Student: A tyrosine on one strand of this DUF2513 domain-containing protein meets both chains of an antibody Fv. What surrounds it in the starting complex?

Target sequence: MKLNYEALRQVMIEMQNQPLRPKQSTIVNNVVKKGFSRSDAIYSLKQAIDGGLIDGSVEADFSNTYYFDLHDITPAGHQFIDSILEDTYWNKVKKVLKEEGIPITVPSITRTIAKIFL

Starting Fv: VH: EVTLKESGPALVKPTQTLTLTCTFSGFSLTTKDNGVGWIRQPPGKALEWLANIYYDDRKHYNPSLKNRLTISKDTSKNQVVLTMTNMDPVDTATYYCARLFSPLLAVWGQGTMVTVSS VL: DIQMTQSPSSLSASVGDRVTITCLASEDIDKRLAWYQQKPGKAPKLLIYAADTLFSGVPSRFSGSGSGTDYTLTISSLQPEDFATYYCQQLDDTPYTFGGGTKVEIK

A model of the two together, with the target as the first chain:
């Protein structure tokens, strides 16, 4: 499944808006309320954990239902949020990804952020 | 065929530590997505989830019992061990172990009755 | 903690009846719900997971439905072997709490 980087941005914003150990259903529902599909919200949350932006774990059953244990945003996750909260910064990141044909992953977005703001 | 069997003392005195062993066959805790969970049921009452351990040694505990519970595995023996400290008469229950598919309790052992009394 | 309120606590039914059991979660659990069957003196058996997915080997007369906070187990035509206590369990957040159970008895 392809990563929707706007859904990823919204997932990280929602994580920041929540107390420690937020429920997965709260994060997913709030992202869906912002106009994203449930599958994009869930996949973005999974990719944020796998990419080291969120401290947590994820399991899947045979129906492809995911079960999250969410704890907190990592230091790398906070740096990510700081770089994408402003639309002007986010638009710079997206422009570089598009112009250079960079595959959309958590590591590639993170490297692009570092490249722009060094 | 997947089977699980609980073993441990039938009688425990208040303040003592309970040690229960789950011995299983038909699956391995080295295989991805496998795990073992512990559940208890006081006589005539509802089920209560206690703890899960997964193939990668991640552990989840019931928060109300976290300071009293320890879960560990011995993959070479196909065993999972649960310890519960400071036992009290209210902890009298049938204790079950179960094979996890993610957090799902797919296959259960027969259970072992543990009575806590002076 | 997410509380699961199961209703009714008991019911009486005849072989062939359609039986409906409900679970109400205190919060949206987004279909992270399992159903179990327990016969007296025996361990529970998994029937349904992810609210509506039948576990392997479970008869098709069992079905699950629901979303958000409201979930239902249905037995379309009750059989003699279905007289048991049924439990729901939420898997959205720890502790993975169970409902109080529904005892299905012979009328």
């Amino acid at each position: 499944m392809k990563l929707n980087y706007e859904a990823l941005r919204q997932v990280m914003i929602e994580m920041q808006n929540q107390p420690l150990r937020p429920k997965q259903s709260t994060i997913v529902n709030n992202v869906v309320k912002k106009g994203f599909s449930r599958s994009d919200a869930i996949y973005s949350l999974k990719q944020a954990i796998d990419g080291g932006l969120i401290d947590g774990s994820v399991e899947a059953d045979f129906s492809n239902t995911y079960y999250f244990d969410l704890h907190d945003i990592t230091p790398a996750g906070h740096q990510f949020i700081d770089s994408i909260l402003e639309d002007t910064y986010w638009n710079k990141v997206k422009k570089v990804l598009k112009e250079e044909g960079i595959p959309i992953t958590v590591p590639s977005i993170t490297r692009t952020i570092a490249k722009i703001f060094l | 065929e997947v089977t699980l069997k609980e073993s441990g003392p039938a009688l425990v005195k208040p303040t003592q530590t309970l040690t229960l062993t789950c011995t299983f066959s038909g699956f391995s805790l080295t295989t991805k997505d496998n795990g073992v969970g512990w559940i208890r049921q006081p006589p005539g009452k509802a089920l209560e989830w206690l703890a899960n351990i997964y193939y990668d040694d991640r552990k989840h505990y019931n928060p109300s019992l976290k300071n009293r519970l320890t879960i560990s595995k011995d993959t070479s023996k196909n065993q999972v061990v649960l310890t519960m400290t400071n036992m009290d008469p209210v902890d009298t229950a049938t204790y079950y172990c179960a094979r996890l598919f993610s957090p799902l309790l797919a296959v259960w052992g027969q259970g072992t009755m543990v009575t806590v009394s002076s | 903690d997410i509380q699961m309120t199961q209703s009714p606590s008991s019911l009486s039914a005849s072989v062939g009846d359609r039986v409906t059991i409900t679970c109400l979660a205190s919060e949206d659990i987004d279909k992270r719900l399992a159903w179990y069957q327990q016969k007296p003196g025996k361990a529970p058996k998994l029937l349904i997971y992810a609210a509506d997915t039948l576990f392997s080997g479970v008869p098709s007369r069992f079905s699950g439905s629901g979303s958000g906070t409201d979930y239902t187990l249905t037995i379309s035509s009750l059989q003699p072997e279905d007289f048991a206590t049924y439990y729901c369990q939420q898997l959205d957040d720890t502790p993975y709490t169970f409902g109080g159970g529904t005892k299905v008895e012979i009328k």

Tutor: That is target Y67. The site also includes acidic E59, D61 and D69 on strands, F62 in a loop, and a polar patch with K23, Q24, S25 and R38. HC and LC mark the antibody's heavy and light chains, each numbered sequentially. All structures here are computed rather than measured, so every binding effect is a prediction.

Student: What does HC L104K do? That CDR-H3 leucine only grazes target D61 and Y67.

Tutor: Predicted binding is essentially unchanged, so the start remains our reference, the best design so far. The lysine merely brushes D61, apparently gaining nothing from the opposite charge.

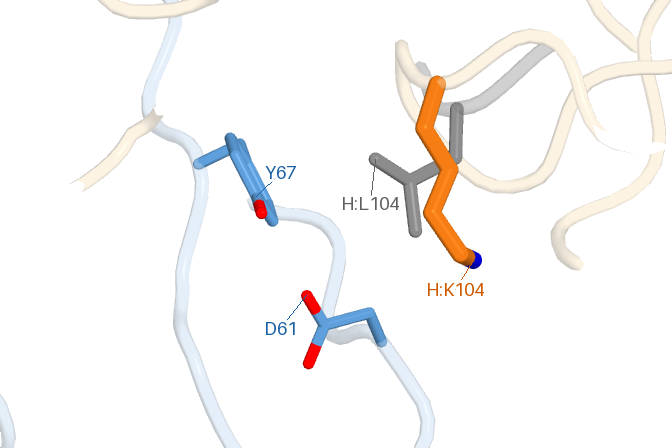
HC L104K near target D61 and Y67, with the old side chain gray, the new one orange and target residues blue. These views use one predicted model apiece and draw its polar contacts as dashes; the text counts only contacts that most of the models share.

Student: LC R32, in CDR-L1, lies against target Q24, T65 and Y67 and hydrogen-bonds to the Y66 backbone. How about LC R32Y?

Tutor: Binding is predicted to hold level, and the reference stays. Tyrosine keeps the backbone bond and most of the packing, and bonds to Q24, so it seems to fill much the same role.

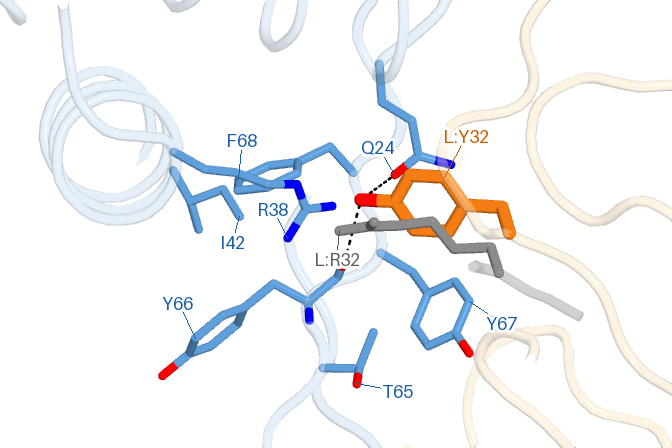
LC R32Y among target Q24, Y66 and Y67.

Student: The next step pairs HC F101I, which rests on target F62, with LC K31I, where the lysine has no lasting contact.

Tutor: The pair is predicted to strengthen binding and becomes the reference. HC I101 still meets F62, while LC I31 skims target T65. Shedding a positive charge near target R38 might help, but neither substitution is isolated.

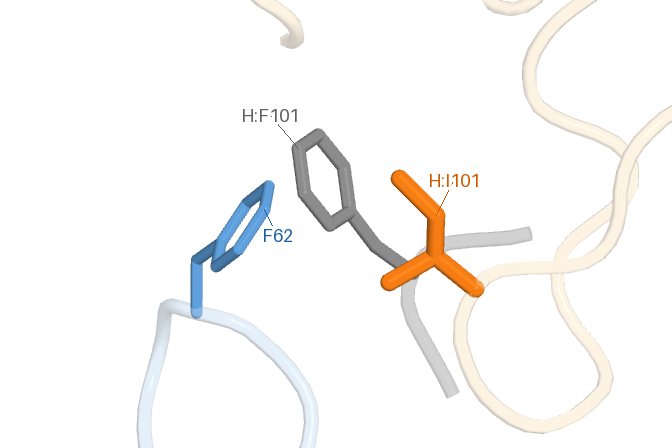
HC F101I beside target F62.

Student: What about HC I101V, again at F62, with LC D28S? That aspartate hydrogen-bonds to target N29 and, through its backbone, S25.

Tutor: Little changes in predicted binding, so neither is kept. Valine still reaches F62, while serine loses the aspartate's bonds. A regained bond from LC D92 to target Q24 may compensate.

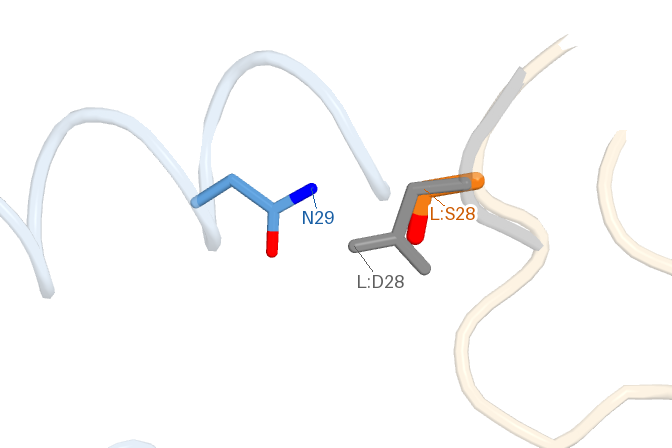
LC D28S beside target N29.

Student: And LC A50M with D92K? The CDR-L2 alanine lightly contacts target D61, S63, T65 and Y67; the CDR-L3 aspartate hydrogen-bonds to Q24 and S25.

Tutor: They are predicted to weaken binding sharply, leaving no reliable model of the complex. Methionine may crowd a small space, or lysine may be repelled by target K23.

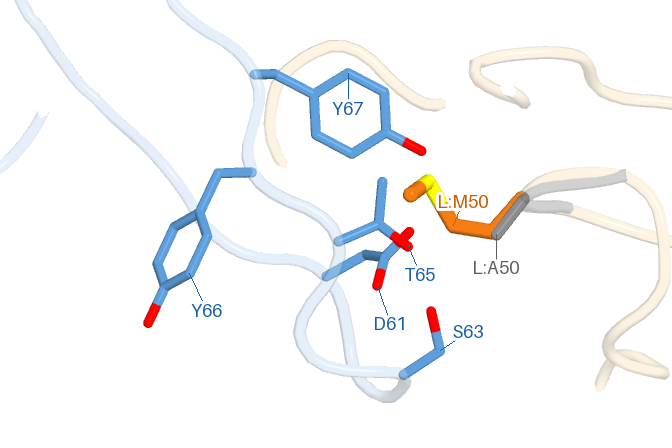
LC A50M overlaid on the reference pose, near target D61, T65 and Y67.

Student: In CDR-H2, HC R58 bonds to target S57 and forms a salt bridge with E59, while HC H60 bonds to D69. What follows from HC R58H with H60Y?

Tutor: A large predicted weakening. The new histidine has no lasting contact, and the tyrosine bonds to S57 while only leaning on D69. Losing polar partners for these target acids is the likely cost.

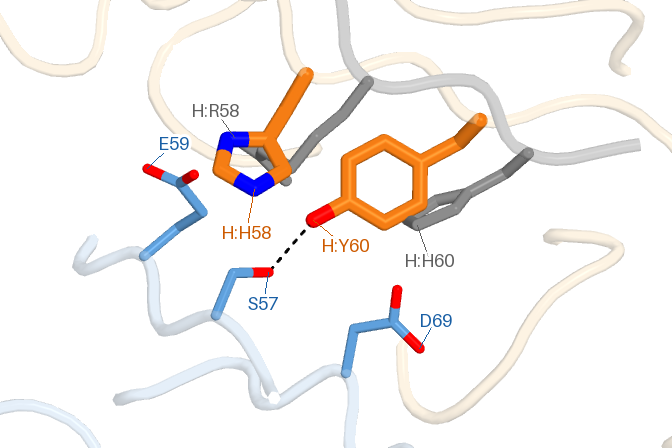
HC R58H and H60Y with target S57, E59 and D69.

Student: LC E27 and D93 both touch target K23, the glutamate forming a salt bridge. What about LC E27R plus D93N?

Tutor: This is predicted to weaken binding greatly, and the antibody's placement becomes uncertain. Removing both acids and adding arginine plausibly turns attraction to K23 into repulsion.

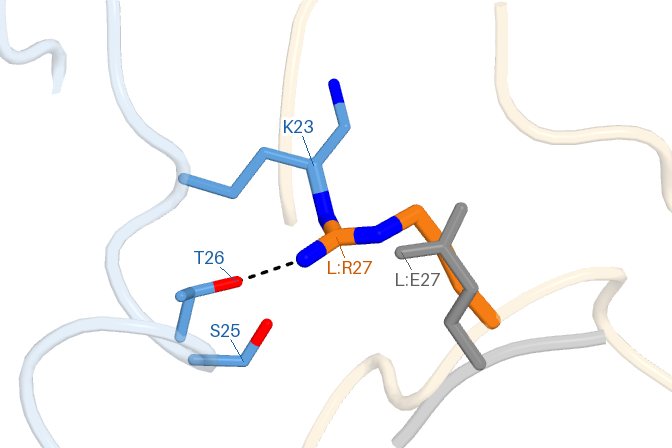
LC E27R near target K23, S25 and T26.

Student: Next comes HC S102D with LC D30N. The serine sits against target E59, and the aspartate forms a salt bridge with target R38.

Tutor: Predicted binding weakens severely, with no dependable structure to inspect. Either could be responsible: one puts an acid beside E59, and the other neutralizes R38's partner.

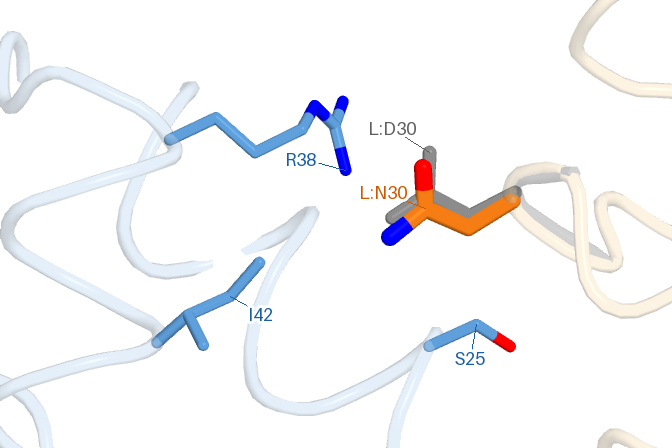
LC D30N overlaid on the reference pose, near target S25, R38 and I42.

Student: Suppose HC S102D, beside E59, comes instead with HC P103S, whose proline lies against target Y67?

Tutor: That too is predicted to weaken binding heavily, and the geometry is unresolved. The shared aspartate suggests charge repulsion, although losing proline's packing and stiffness could also matter.

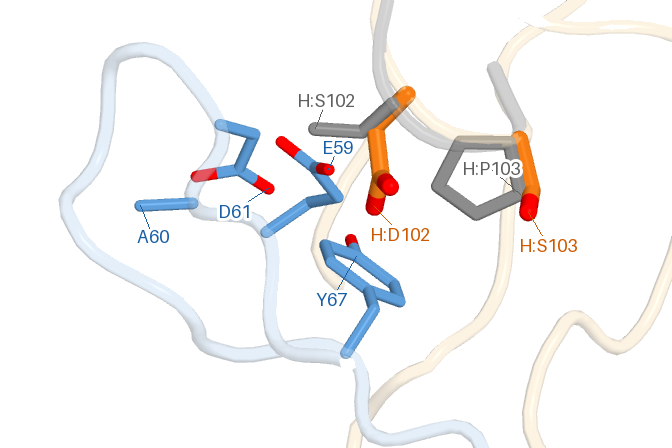
HC S102D and P103S overlaid on the reference pose, near target E59, D61 and Y67.

Student: LC L91 also contacts target Y67. What does LC L91Y do alone?

Tutor: By itself it is predicted to weaken binding drastically. No trustworthy arrangement emerges, so I can only infer that the ring is too bulky beside Y67.

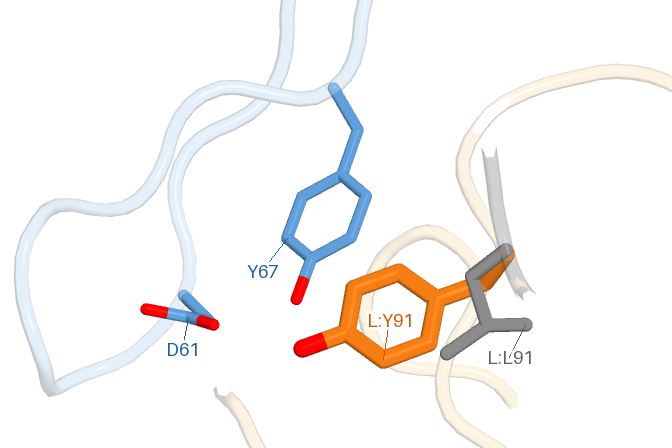
LC L91Y overlaid on the reference pose, near target D61 and Y67.

Student: Now LC R32Y returns, at target Q24, Y66 and Y67, together with LC T53N, whose threonine touches target S63.

Tutor: Together they are predicted to strengthen binding, and they join HC F101I and LC K31I in the reference. Tyrosine preserves arginine's contacts, and asparagine only grazes S63 and T65. Elsewhere, HC K32 and D33 gain hydrogen bonds along target V58 to A60. Since R32Y alone is neutral in the starting design, T53N or the combination may matter; the local contacts don't explain it.

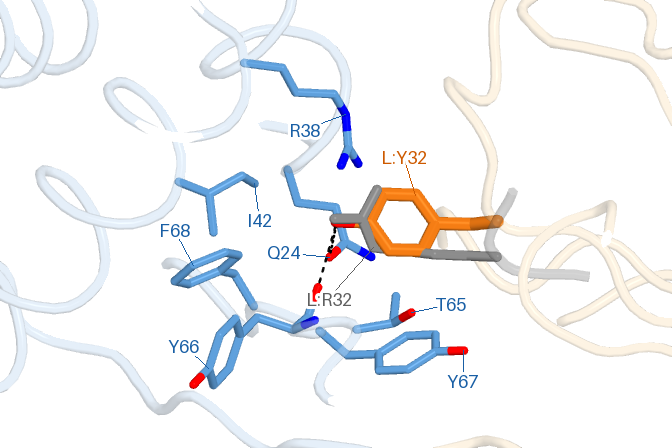
LC R32Y with target Q24, Y66 and Y67.

Student: What if LC Y32L replaces that tyrosine, and LC D93W the aspartate against target K23?

Tutor: Binding is predicted to weaken substantially. Leucine still touches target Q24 and Y67 but loses the hydrogen bonds, and those new HC bonds vanish too. Tryptophan lies against target R21 and K23, yet packing seems a poor exchange for polar bonds and charge.

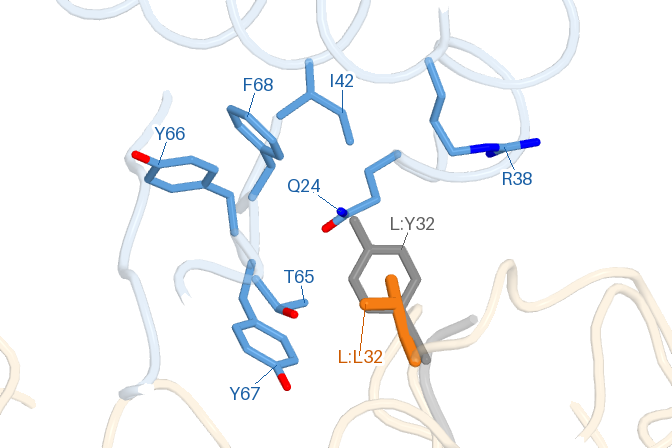
LC Y32L among target Q24, Y66 and Y67.

Student: In the reference, HC I101 contacts target D61 and F62, and HC S102 contacts Y67. How do HC I101F and S102G fare?

Tutor: This step is predicted to strengthen binding, and both are carried forward. The restored phenylalanine keeps the same partners, while glycine just skims target E59. HC Y55 now meets E59, and LC L91 regains Y67. Glycine may let the loop settle better, though its share is not isolated.

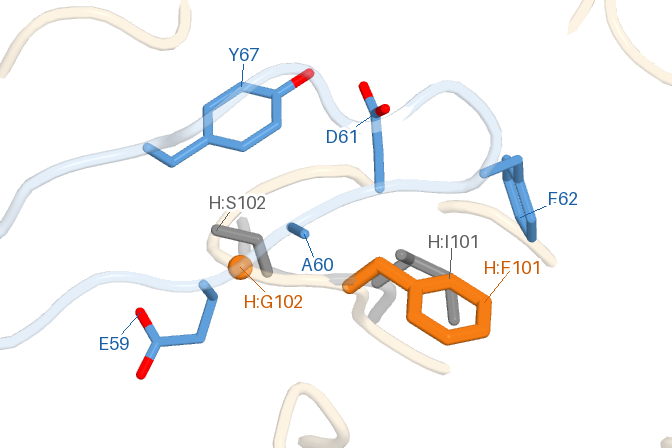
HC I101F and S102G near target E59, D61, F62 and Y67.

Student: And HC K32M with LC A50H? The CDR-H1 lysine bonds to the backbone of target V58, and the alanine rests on target T65.

Tutor: The prediction is much weaker binding. Histidine gains a hydrogen bond to target Y67, but methionine loses hold of V58, HC D33 and Y55 leave E59, and HC R58 loses a salt bridge to D69. The missing lysine bond or histidine's bulk may displace the heavy chain.

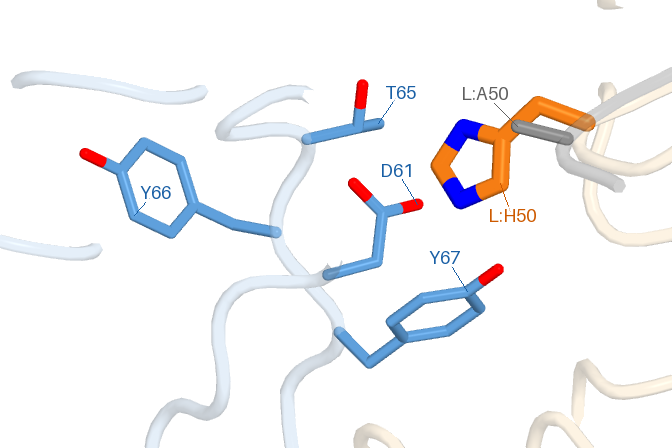
LC A50H near target D61, T65 and Y67.

Student: What about HC F101L alone, against target D61 and F62?

Tutor: Leucine is predicted to strengthen binding and enters the reference. Its partners are unchanged, so the contacts offer no explanation; a smaller hydrophobic group may simply fit better.

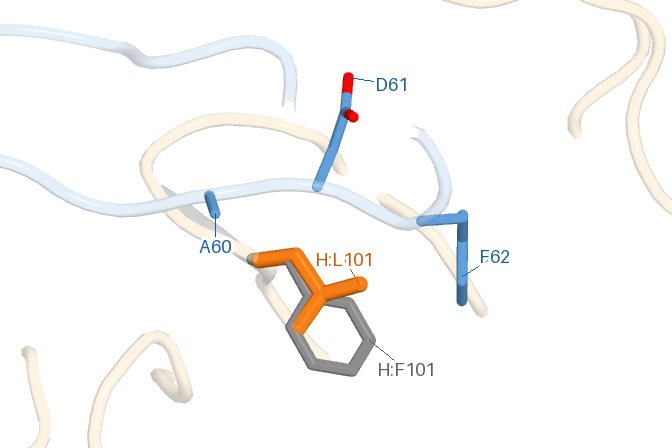
HC F101L beside target A60, D61 and F62.

Student: Which design is best overall?

Tutor: That last one, carrying HC F101L and S102G with LC K31I, R32Y and T53N. It is predicted to bind far more strongly than the start.

Final Fv: VH: EVTLKESGPALVKPTQTLTLTCTFSGFSLTTKDNGVGWIRQPPGKALEWLANIYYDDRKHYNPSLKNRLTISKDTSKNQVVLTMTNMDPVDTATYYCARLLGPLLAVWGQGTMVTVSS VL: DIQMTQSPSSLSASVGDRVTITCLASEDIDIYLAWYQQKPGKAPKLLIYAADNLFSGVPSRFSGSGSGTDYTLTISSLQPEDFATYYCQQLDDTPYTFGGGTKVEIK

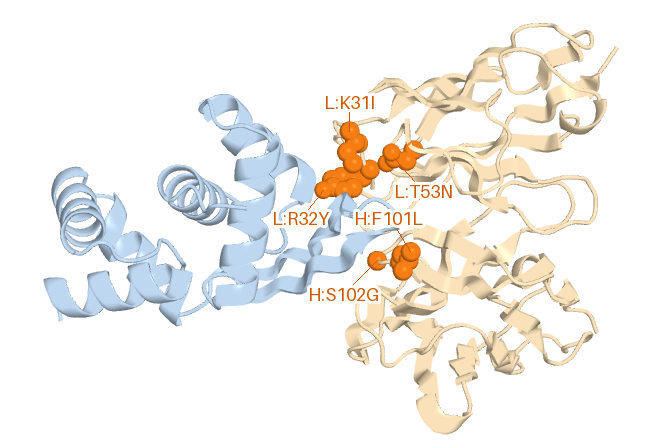
The final complex, with the target pale blue, the antibody pale orange and side chains that differ from the start as orange spheres.

Student: So what does this target want from a binder?

Tutor: The predictions favor matched charges around a snug center, though paired substitutions leave individual contributions uncertain. Acidic LC E27, D92 and D93 face target K23, and LC D30 faces R38. HC R58 and H60 serve target E59 and D69, while HC K32 bonds to the V58 backbone. LC position 32 suits a side chain that both packs and hydrogen-bonds, such as tyrosine or arginine.

In the center, they favor leucine at HC 101 against target F62, glycine at HC 102, and HC P103 and LC L91 against Y67. They argue against a bulky ring at LC 91 and, less directly, large residues at LC 50, an acid at HC 102 or positive charge near target K23.